The target was a DUF4143 domain-containing protein from Pseudomonadota.

Target sequence: MIENLLVCASTKAQGYFYRTSGGAEIDLLLSWPDGSLWAIEIKRSLSPKLERGFHAACADLAPTRKFVVYPGAERYRLAADIEAISLEDMATELVAATS

Starting minibinder: GPPDSSKLYPLFPPDGEGLVDASASSKARMKQLERLLRSSASFLQFLVQASEMSVSDGKMSAIADVNGVRYRVDADAKKKTVSVRELQ

Here is the predicted structure of the unmutated complex.
């Protein structure tokens, strides 16, 4: 109880792995204190593609922001509301969101 | 609607318990963390839980408590290197 209150007093997000029996899946889901929800998928390809499990999870959860972290350096719009982003640019977003 | 918490699986427990073998030497614990943090998902979640973090010139660093012990983590995503140092 008390430890949960200390964690809840933090300005930091809580991070989760999301998975259902139906195959919906998100590698990293961040729940922010203001109610924002970020869905982050991790891909190893320089030409990342999103799979059915990610789309199903986003339909379940309606995240406020969506990212694909991949090994390339360029940040670009993979789809209308989904950004492909480098690990270091994703970390920069996390620093900005927690300040 | 709001996420069903029964489908959410924390990558890091809130106090870091169980991430490393508490009975292991400091060197072994640092190696366990280095192995864990090679995964981008684990590394990003570690950054979110850190008390201090920075990103500069493609290098990332963070300080966090794991099971009552302070660690500094330094990473370079391009070189795919992670190093962990126990503080104090």

All structures and binding effects here were computed rather than measured, and may be mistaken.

The first trial changed the binder's leucine 44 to tyrosine and alanine 77 to lysine. Leu44, on the second helix, lay among the target's Leu28, Leu87, Met90 and Leu94, while Ala77, in a loop, had no steady contact. The variant was expected to be a much weaker binder, and could not be placed reliably on the target. Burying a hydroxyl in that greasy pocket may have been costly, though the lysine could have contributed.

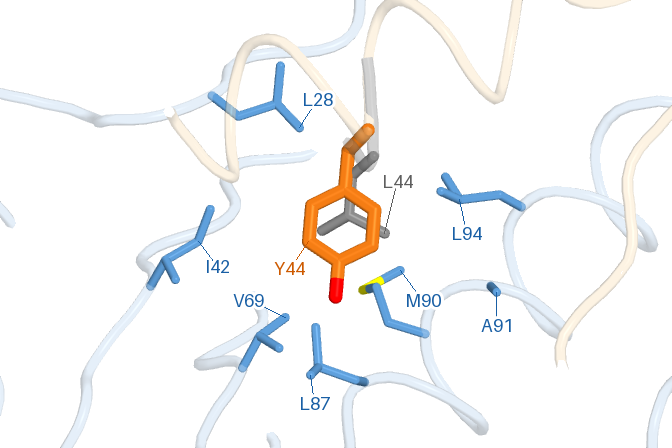
Leucine 44 to tyrosine near the target's Leu28, Leu87, Met90 and Leu94, with the old side chain gray, the new one orange and target residues blue. Each close-up shows one of several predicted models, with close polar atoms joined by dashes; the description keeps to bonds found in a majority of the models.

Next, leucine 47 and valine 55 both went to histidine. Each had rested on the target's Ala91, from the helix and the second strand respectively. Much weaker binding was expected, and no dependable pose emerged. Two polar rings probably suited this nonpolar surface poorly.

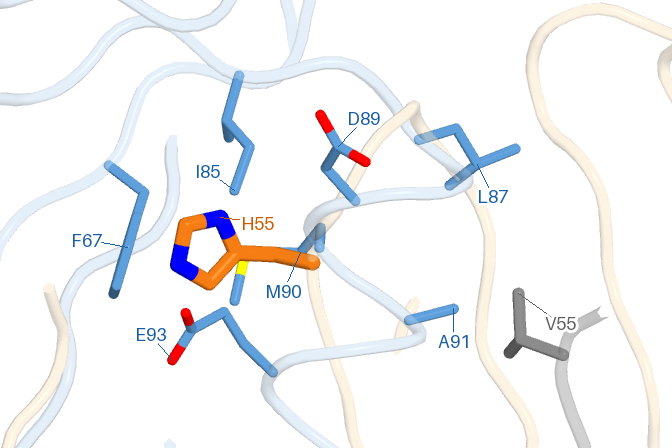
Valine 55 to histidine, overlaid on the earlier pose near the target's Leu87, Met90 and Ala91.

The third trial paired serine 6 to aspartate with leucine 47 to phenylalanine. Ser6 had no regular partner, and Leu47 touched only the target's Ala91. This design was expected to be a much stronger binder and became the parent sequence. Phe47 spread across the target's Ala91, Leu94 and Val95, while Asp6 stayed clear of the interface. The broader hydrophobic cover seemed the likely reason, although neither mutation was tested alone.

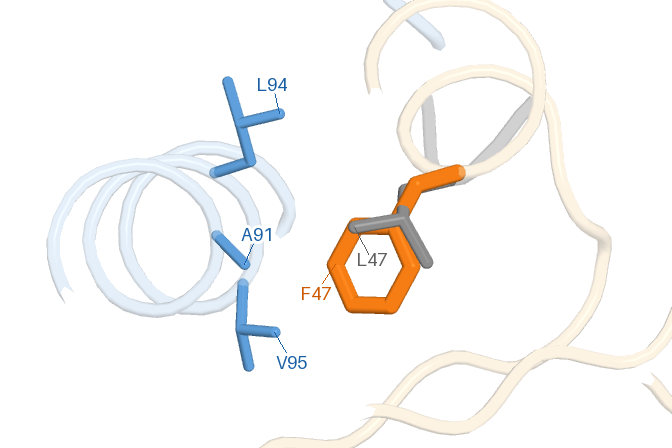
Leucine 47 to phenylalanine beside the target's Ala91, Leu94 and Val95.

Lysine 7 to tyrosine came with glutamine 49 to phenylalanine. In the parent sequence, Lys7 grazed the target's Phe17, Tyr18 and Arg19, and Gln49 brushed its Ala13 and Gln14. The prediction was for a weaker binder. Tyr7 lay against the target's Tyr18, Arg19 and Thr20, with a backbone hydrogen bond to Arg19, but Phe49 scarcely reached its Lys12. A largely unpartnered ring at 49 may have outweighed any gain.

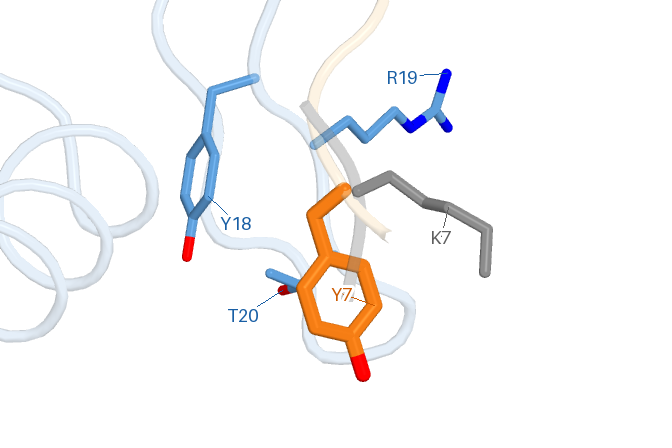
Lysine 7 to tyrosine alongside the target's Tyr18, Arg19 and Thr20.

The fifth trial took proline 3 to alanine and leucine 44 to phenylalanine. Pro3 skimmed the target's Leu61, and Leu44 sat against its Leu28, Leu87 and Met90. The result was expected to bind about as well as the parent sequence, which was retained. Ala3 stayed peripheral, while Phe44 also reached the target's Val69, Ala91 and Leu94. The pocket apparently had room for a nonpolar ring, without any evident reward for it.

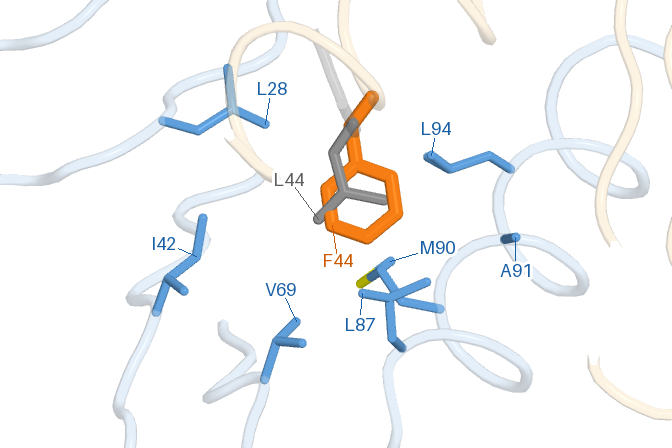
Leucine 44 to phenylalanine among the target's Leu28, Val69, Leu87, Met90, Ala91 and Leu94.

Lysine 7 to glutamate was then combined with methionine 60 to tyrosine. Lys7 lightly touched the target's Phe17 to Arg19, and Met60, on the third strand, covered its Leu87 and Ala91. A much weaker binder was expected. Yet Glu7 made the backbone bond to the target's Arg19, and Tyr60 kept the methionine's partners while hydrogen-bonding to the backbone of the target's Glu88. These contacts did not explain the loss.

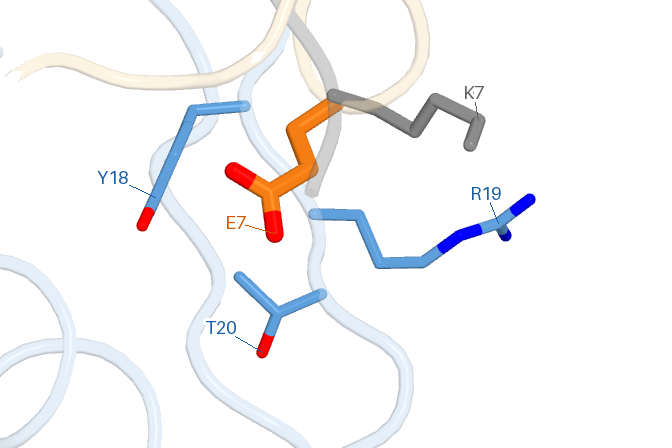
Lysine 7 to glutamate next to the target's Tyr18, Arg19 and Thr20.

The seventh trial changed leucine 8 to isoleucine and methionine 60 to histidine. Leu8, on the first strand, leaned on the target's Tyr16 and Tyr18, and Met60 on its Leu87 and Ala91. This variant was expected to bind far more weakly and had no credible pose. Both replacements of Met60 had now accompanied large losses, suggesting a preference for a flexible, nonpolar chain, though isoleucine's branching might also have fitted badly.

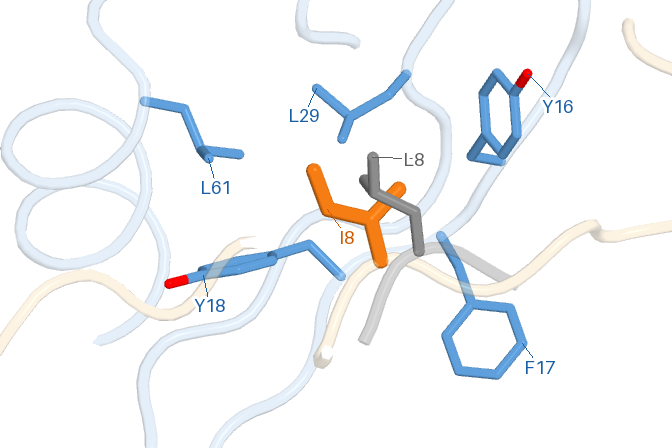
Leucine 8 to isoleucine near the target's Tyr16, Phe17 and Tyr18.

Proline 10 to phenylalanine was tried alone, at a first-strand position that lay against the target's Tyr16. It was expected to make a much weaker binder, and the complex could not be modelled with confidence. Proline probably supplied both a compact partner for the tyrosine and a backbone restraint that phenylalanine could not.

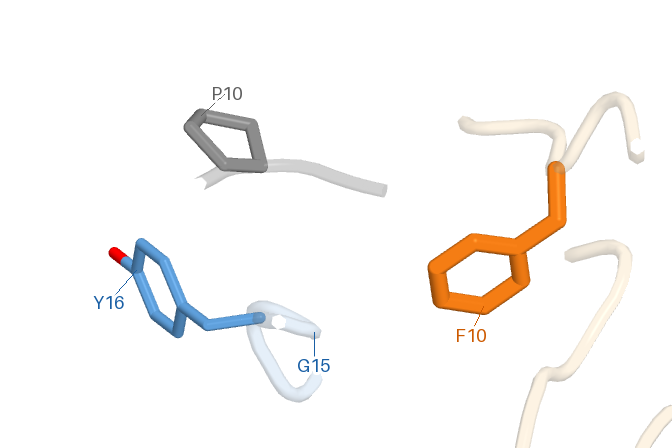
Proline 10 to phenylalanine, overlaid on the earlier pose by the target's Gly15 and Tyr16.

The ninth trial brought glutamine 49 to asparagine and methionine 53 to lysine. Gln49 had only brushed the target's Ala13 and Gln14, while second-strand Met53 contacted its Val95 and Thr98. Expected to be a stronger binder, this became the parent sequence. Asn49 touched the target's Thr11 and hydrogen-bonded to the backbone of its Lys12 and Ala13. Lys53 kept the methionine's contacts and added a hydrogen bond to Thr98. The new bonds plausibly outweighed the nearby like charge of the target's Lys12, but the two mutations' shares were unknown.

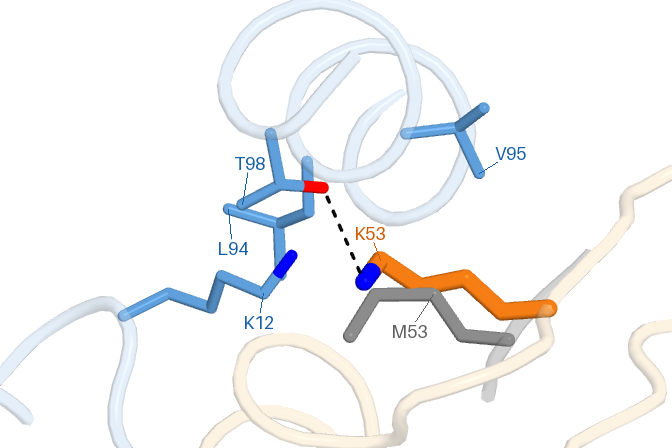
Methionine 53 to lysine with the target's Lys12, Val95 and Thr98.

Then came leucine 11 to glutamine and phenylalanine 46 to tyrosine. Leu11, in the loop after the first strand, nestled against the target's Tyr16 and Leu28, whereas Phe46 had no lasting target contact. The pair was expected to give a far weaker binder, with no trustworthy pose. An amide replacing a hydrophobic contact at 11 was the likelier cause.

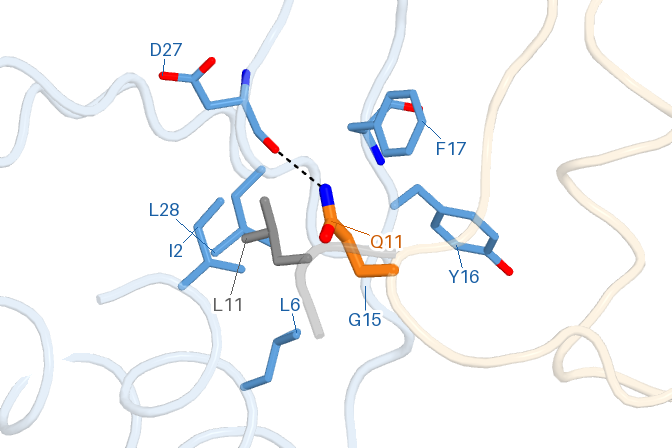
Leucine 11 to glutamine near the target's Tyr16, Phe17 and Leu28.

The eleventh trial changed only serine 40 to proline, where the second helix met the target's Ile42. A stronger binder was expected, and the mutation entered the parent sequence. Pro40 still touched Ile42. Elsewhere, the binder's Pro14 gained contact with the target's Lys12 and Gln14, and its Ala41 with the target's Leu28, while Val48 and Val55 each gave up a contact. Proline may have stiffened this part of the helix and subtly reseated the binder.

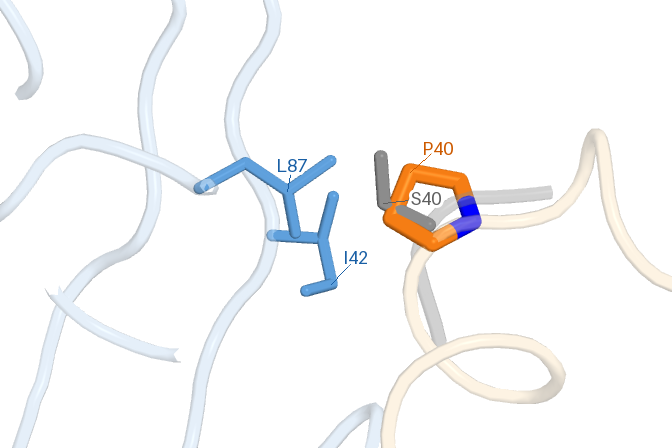
Serine 40 to proline beside the target's Ile42 and Leu87.

Proline 14 to serine and aspartate 15 to leucine followed. Pro14 had rested on the target's Lys12, Ala13 and Gln14, and Asp15 just reached its Lys12. This was expected to be a weaker binder. Neither new residue held a contact, and the binder lost both Leu11's packing on the target's Gly15 and Phe12's backbone bond to the target's Gln14. The loop had probably loosened.

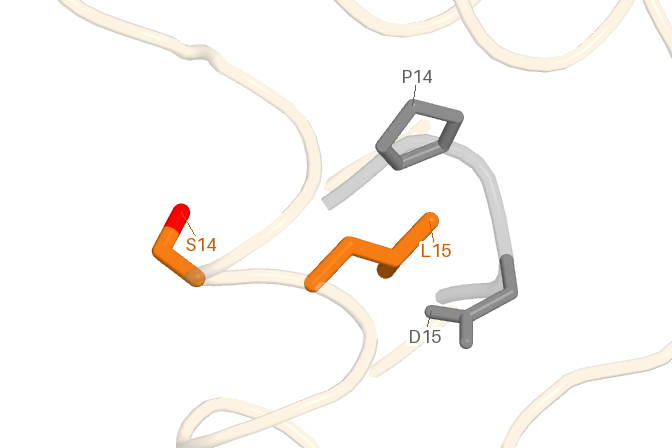
Proline 14 to serine and aspartate 15 to leucine, superimposed with no target residue near enough to draw.

The thirteenth trial combined proline 14 to arginine with leucine 44 to asparagine. Pro14 lay on the target's Lys12 to Gln14, and Leu44 in the pocket formed by its Leu28, Leu87, Met90 and Leu94. Binding was expected to be much weaker, and no convincing pose was found. Asparagine would have left the pocket underfilled and its own amide unsatisfied, and arginine may have unsettled the loop too.

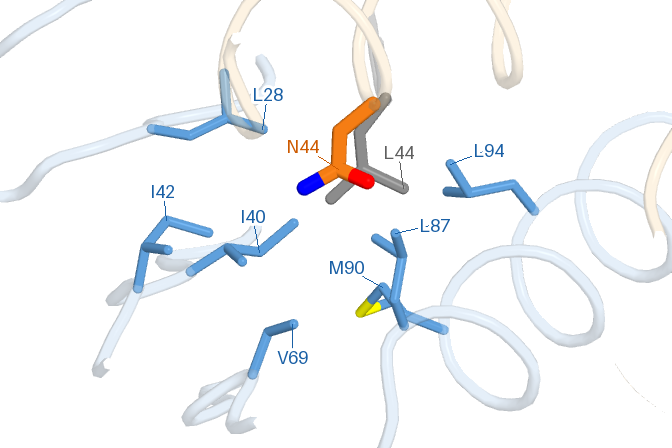
Leucine 44 to asparagine, overlaid on the earlier pose among the target's Leu28, Leu87, Met90 and Leu94.

Valine 55 to isoleucine added a single carbon to a residue touching the target's Ala91. The variant was expected to be a weaker binder. Ile55 also reached the target's Glu88, Thr92 and Val95, but the pose shifted, and the binder's Leu11, Phe12 and Pro14 lost contacts with the target's Gly15, Gln14 and Lys12. The extra bulk seemed to lever the loop away.

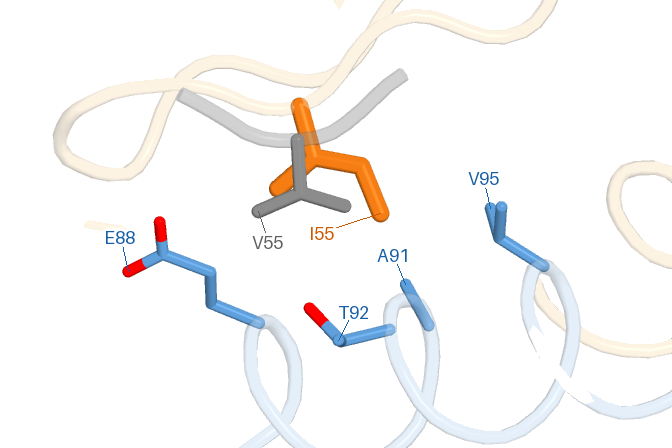
Valine 55 to isoleucine against the target's Glu88, Ala91, Thr92 and Val95.

The fifteenth trial took alanine 41 to leucine, on the helix facing the target's Leu28. The expectation was a weaker binder. Leu41 still touched Leu28 but found no new partner, and the same three loop contacts disappeared, suggesting that alanine allowed a closer fit.

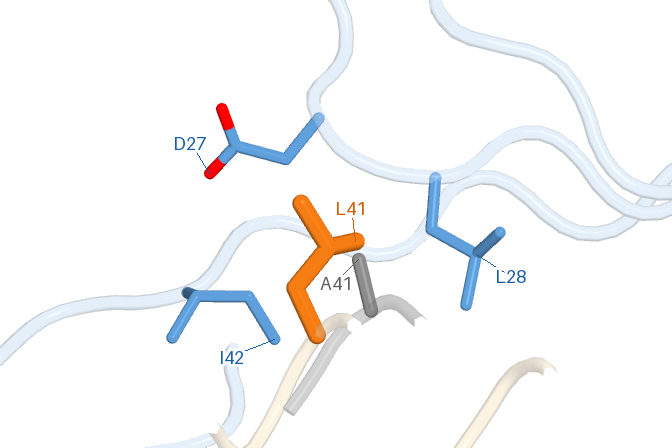
Alanine 41 to leucine near the target's Asp27, Leu28 and Ile42.

Tyrosine 9 to phenylalanine was tested together with valine 55 to isoleucine. Tyr9 packed against the target's Phe17 and paired with its backbone, while Val55 met its Ala91. This design was expected to bind more weakly. Phe9 preserved both interactions, and Ile55 again widened its footprint as the loop contacts fell away. The isoleucine, unfavorable by itself, could account for the result.

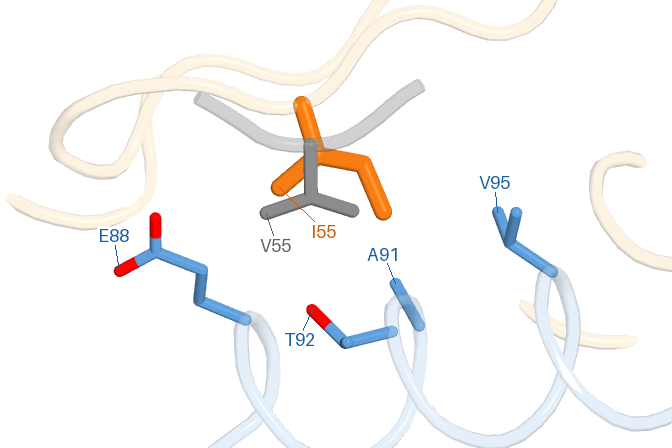
Valine 55 to isoleucine facing the target's Glu88, Ala91, Thr92 and Val95.

The seventeenth trial changed leucine 8 to arginine and tyrosine 9 to tryptophan. Leu8 contacted the target's Tyr16 and Tyr18, and Tyr9 its Phe17. A weaker binder was expected. Both new residues kept those partners, but the binder shifted, picking up the target's Ile2, Leu5 and Leu6 while losing Pro10's contact and the backbone bonds made by Leu11 and Phe12. The larger side chains may have distorted the strand pairing.

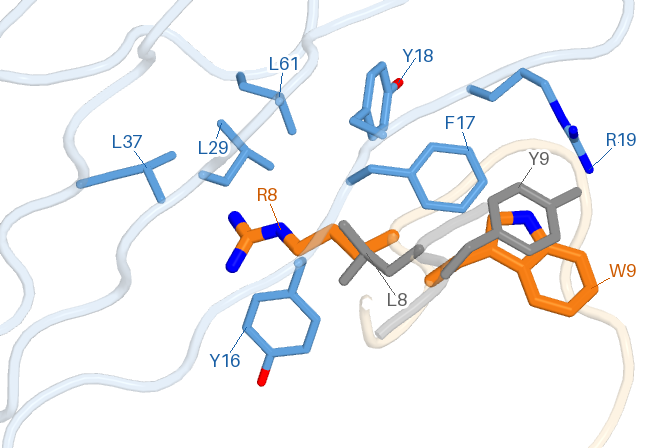
Leucine 8 to arginine and tyrosine 9 to tryptophan along the target's Tyr16, Phe17 and Tyr18.

Proline 40 to glutamate altered the residue resting on the target's Ile42. It was expected to yield a weaker binder. Glu40 kept that contact, reached the target's Leu87 and formed a salt bridge with its Arg44, yet the three loop contacts were lost again. The charge pair apparently could not replace the seating that proline provided.

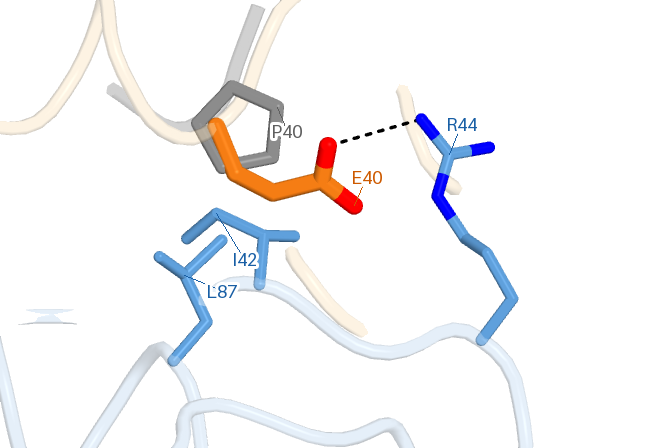
Proline 40 to glutamate with the target's Ile42, Arg44 and Leu87.

The best design was therefore that of the eleventh trial, carrying Asp6, Pro40, Phe47, Asn49 and Lys53. It had a confidently modelled interface and was expected to be a much stronger binder than the starting design.

Final sequence: GPPDSDKLYPLFPPDGEGLVDASASSKARMKQLERLLRSPASFLQFFVNASEKSVSDGKMSAIADVNGVRYRVDADAKKKTVSVRELQ

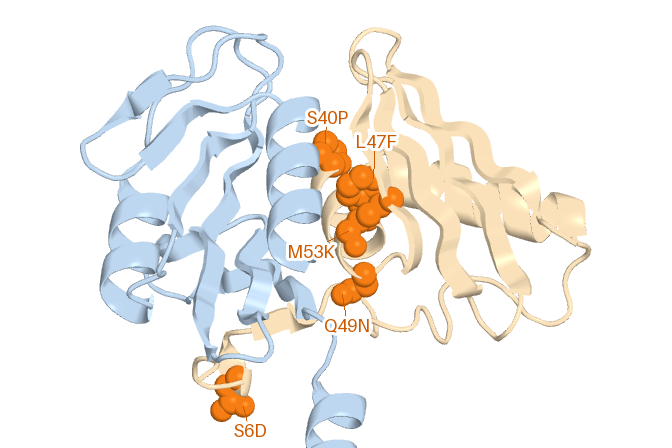
The final complex, with the target pale blue, the binder pale orange and side chains differing from the start as orange spheres.

The predictions favored a binder that held two neighboring surfaces at once. Along the target's Lys12 to Thr20, that meant backbone pairing through binder positions 7, 9, 11 and 12, with leucine at 8 and 11, an aromatic ring at 9 and proline at 10 and 14. Over the target's Leu28 and its helix from Leu87 to Thr98, it meant leucine or phenylalanine at 44, phenylalanine at 47 and methionine at 60. Compact residues suited 40, 41 and 55, namely proline, alanine and valine, while Asn49 and Lys53 supplied hydrogen bonds at the rim. The predictions argued against polar groups in the hydrophobic patch, replacing the prolines at 10, 14 and 40, and added bulk that won local contacts at the expense of the binder's loop from 11 to 14.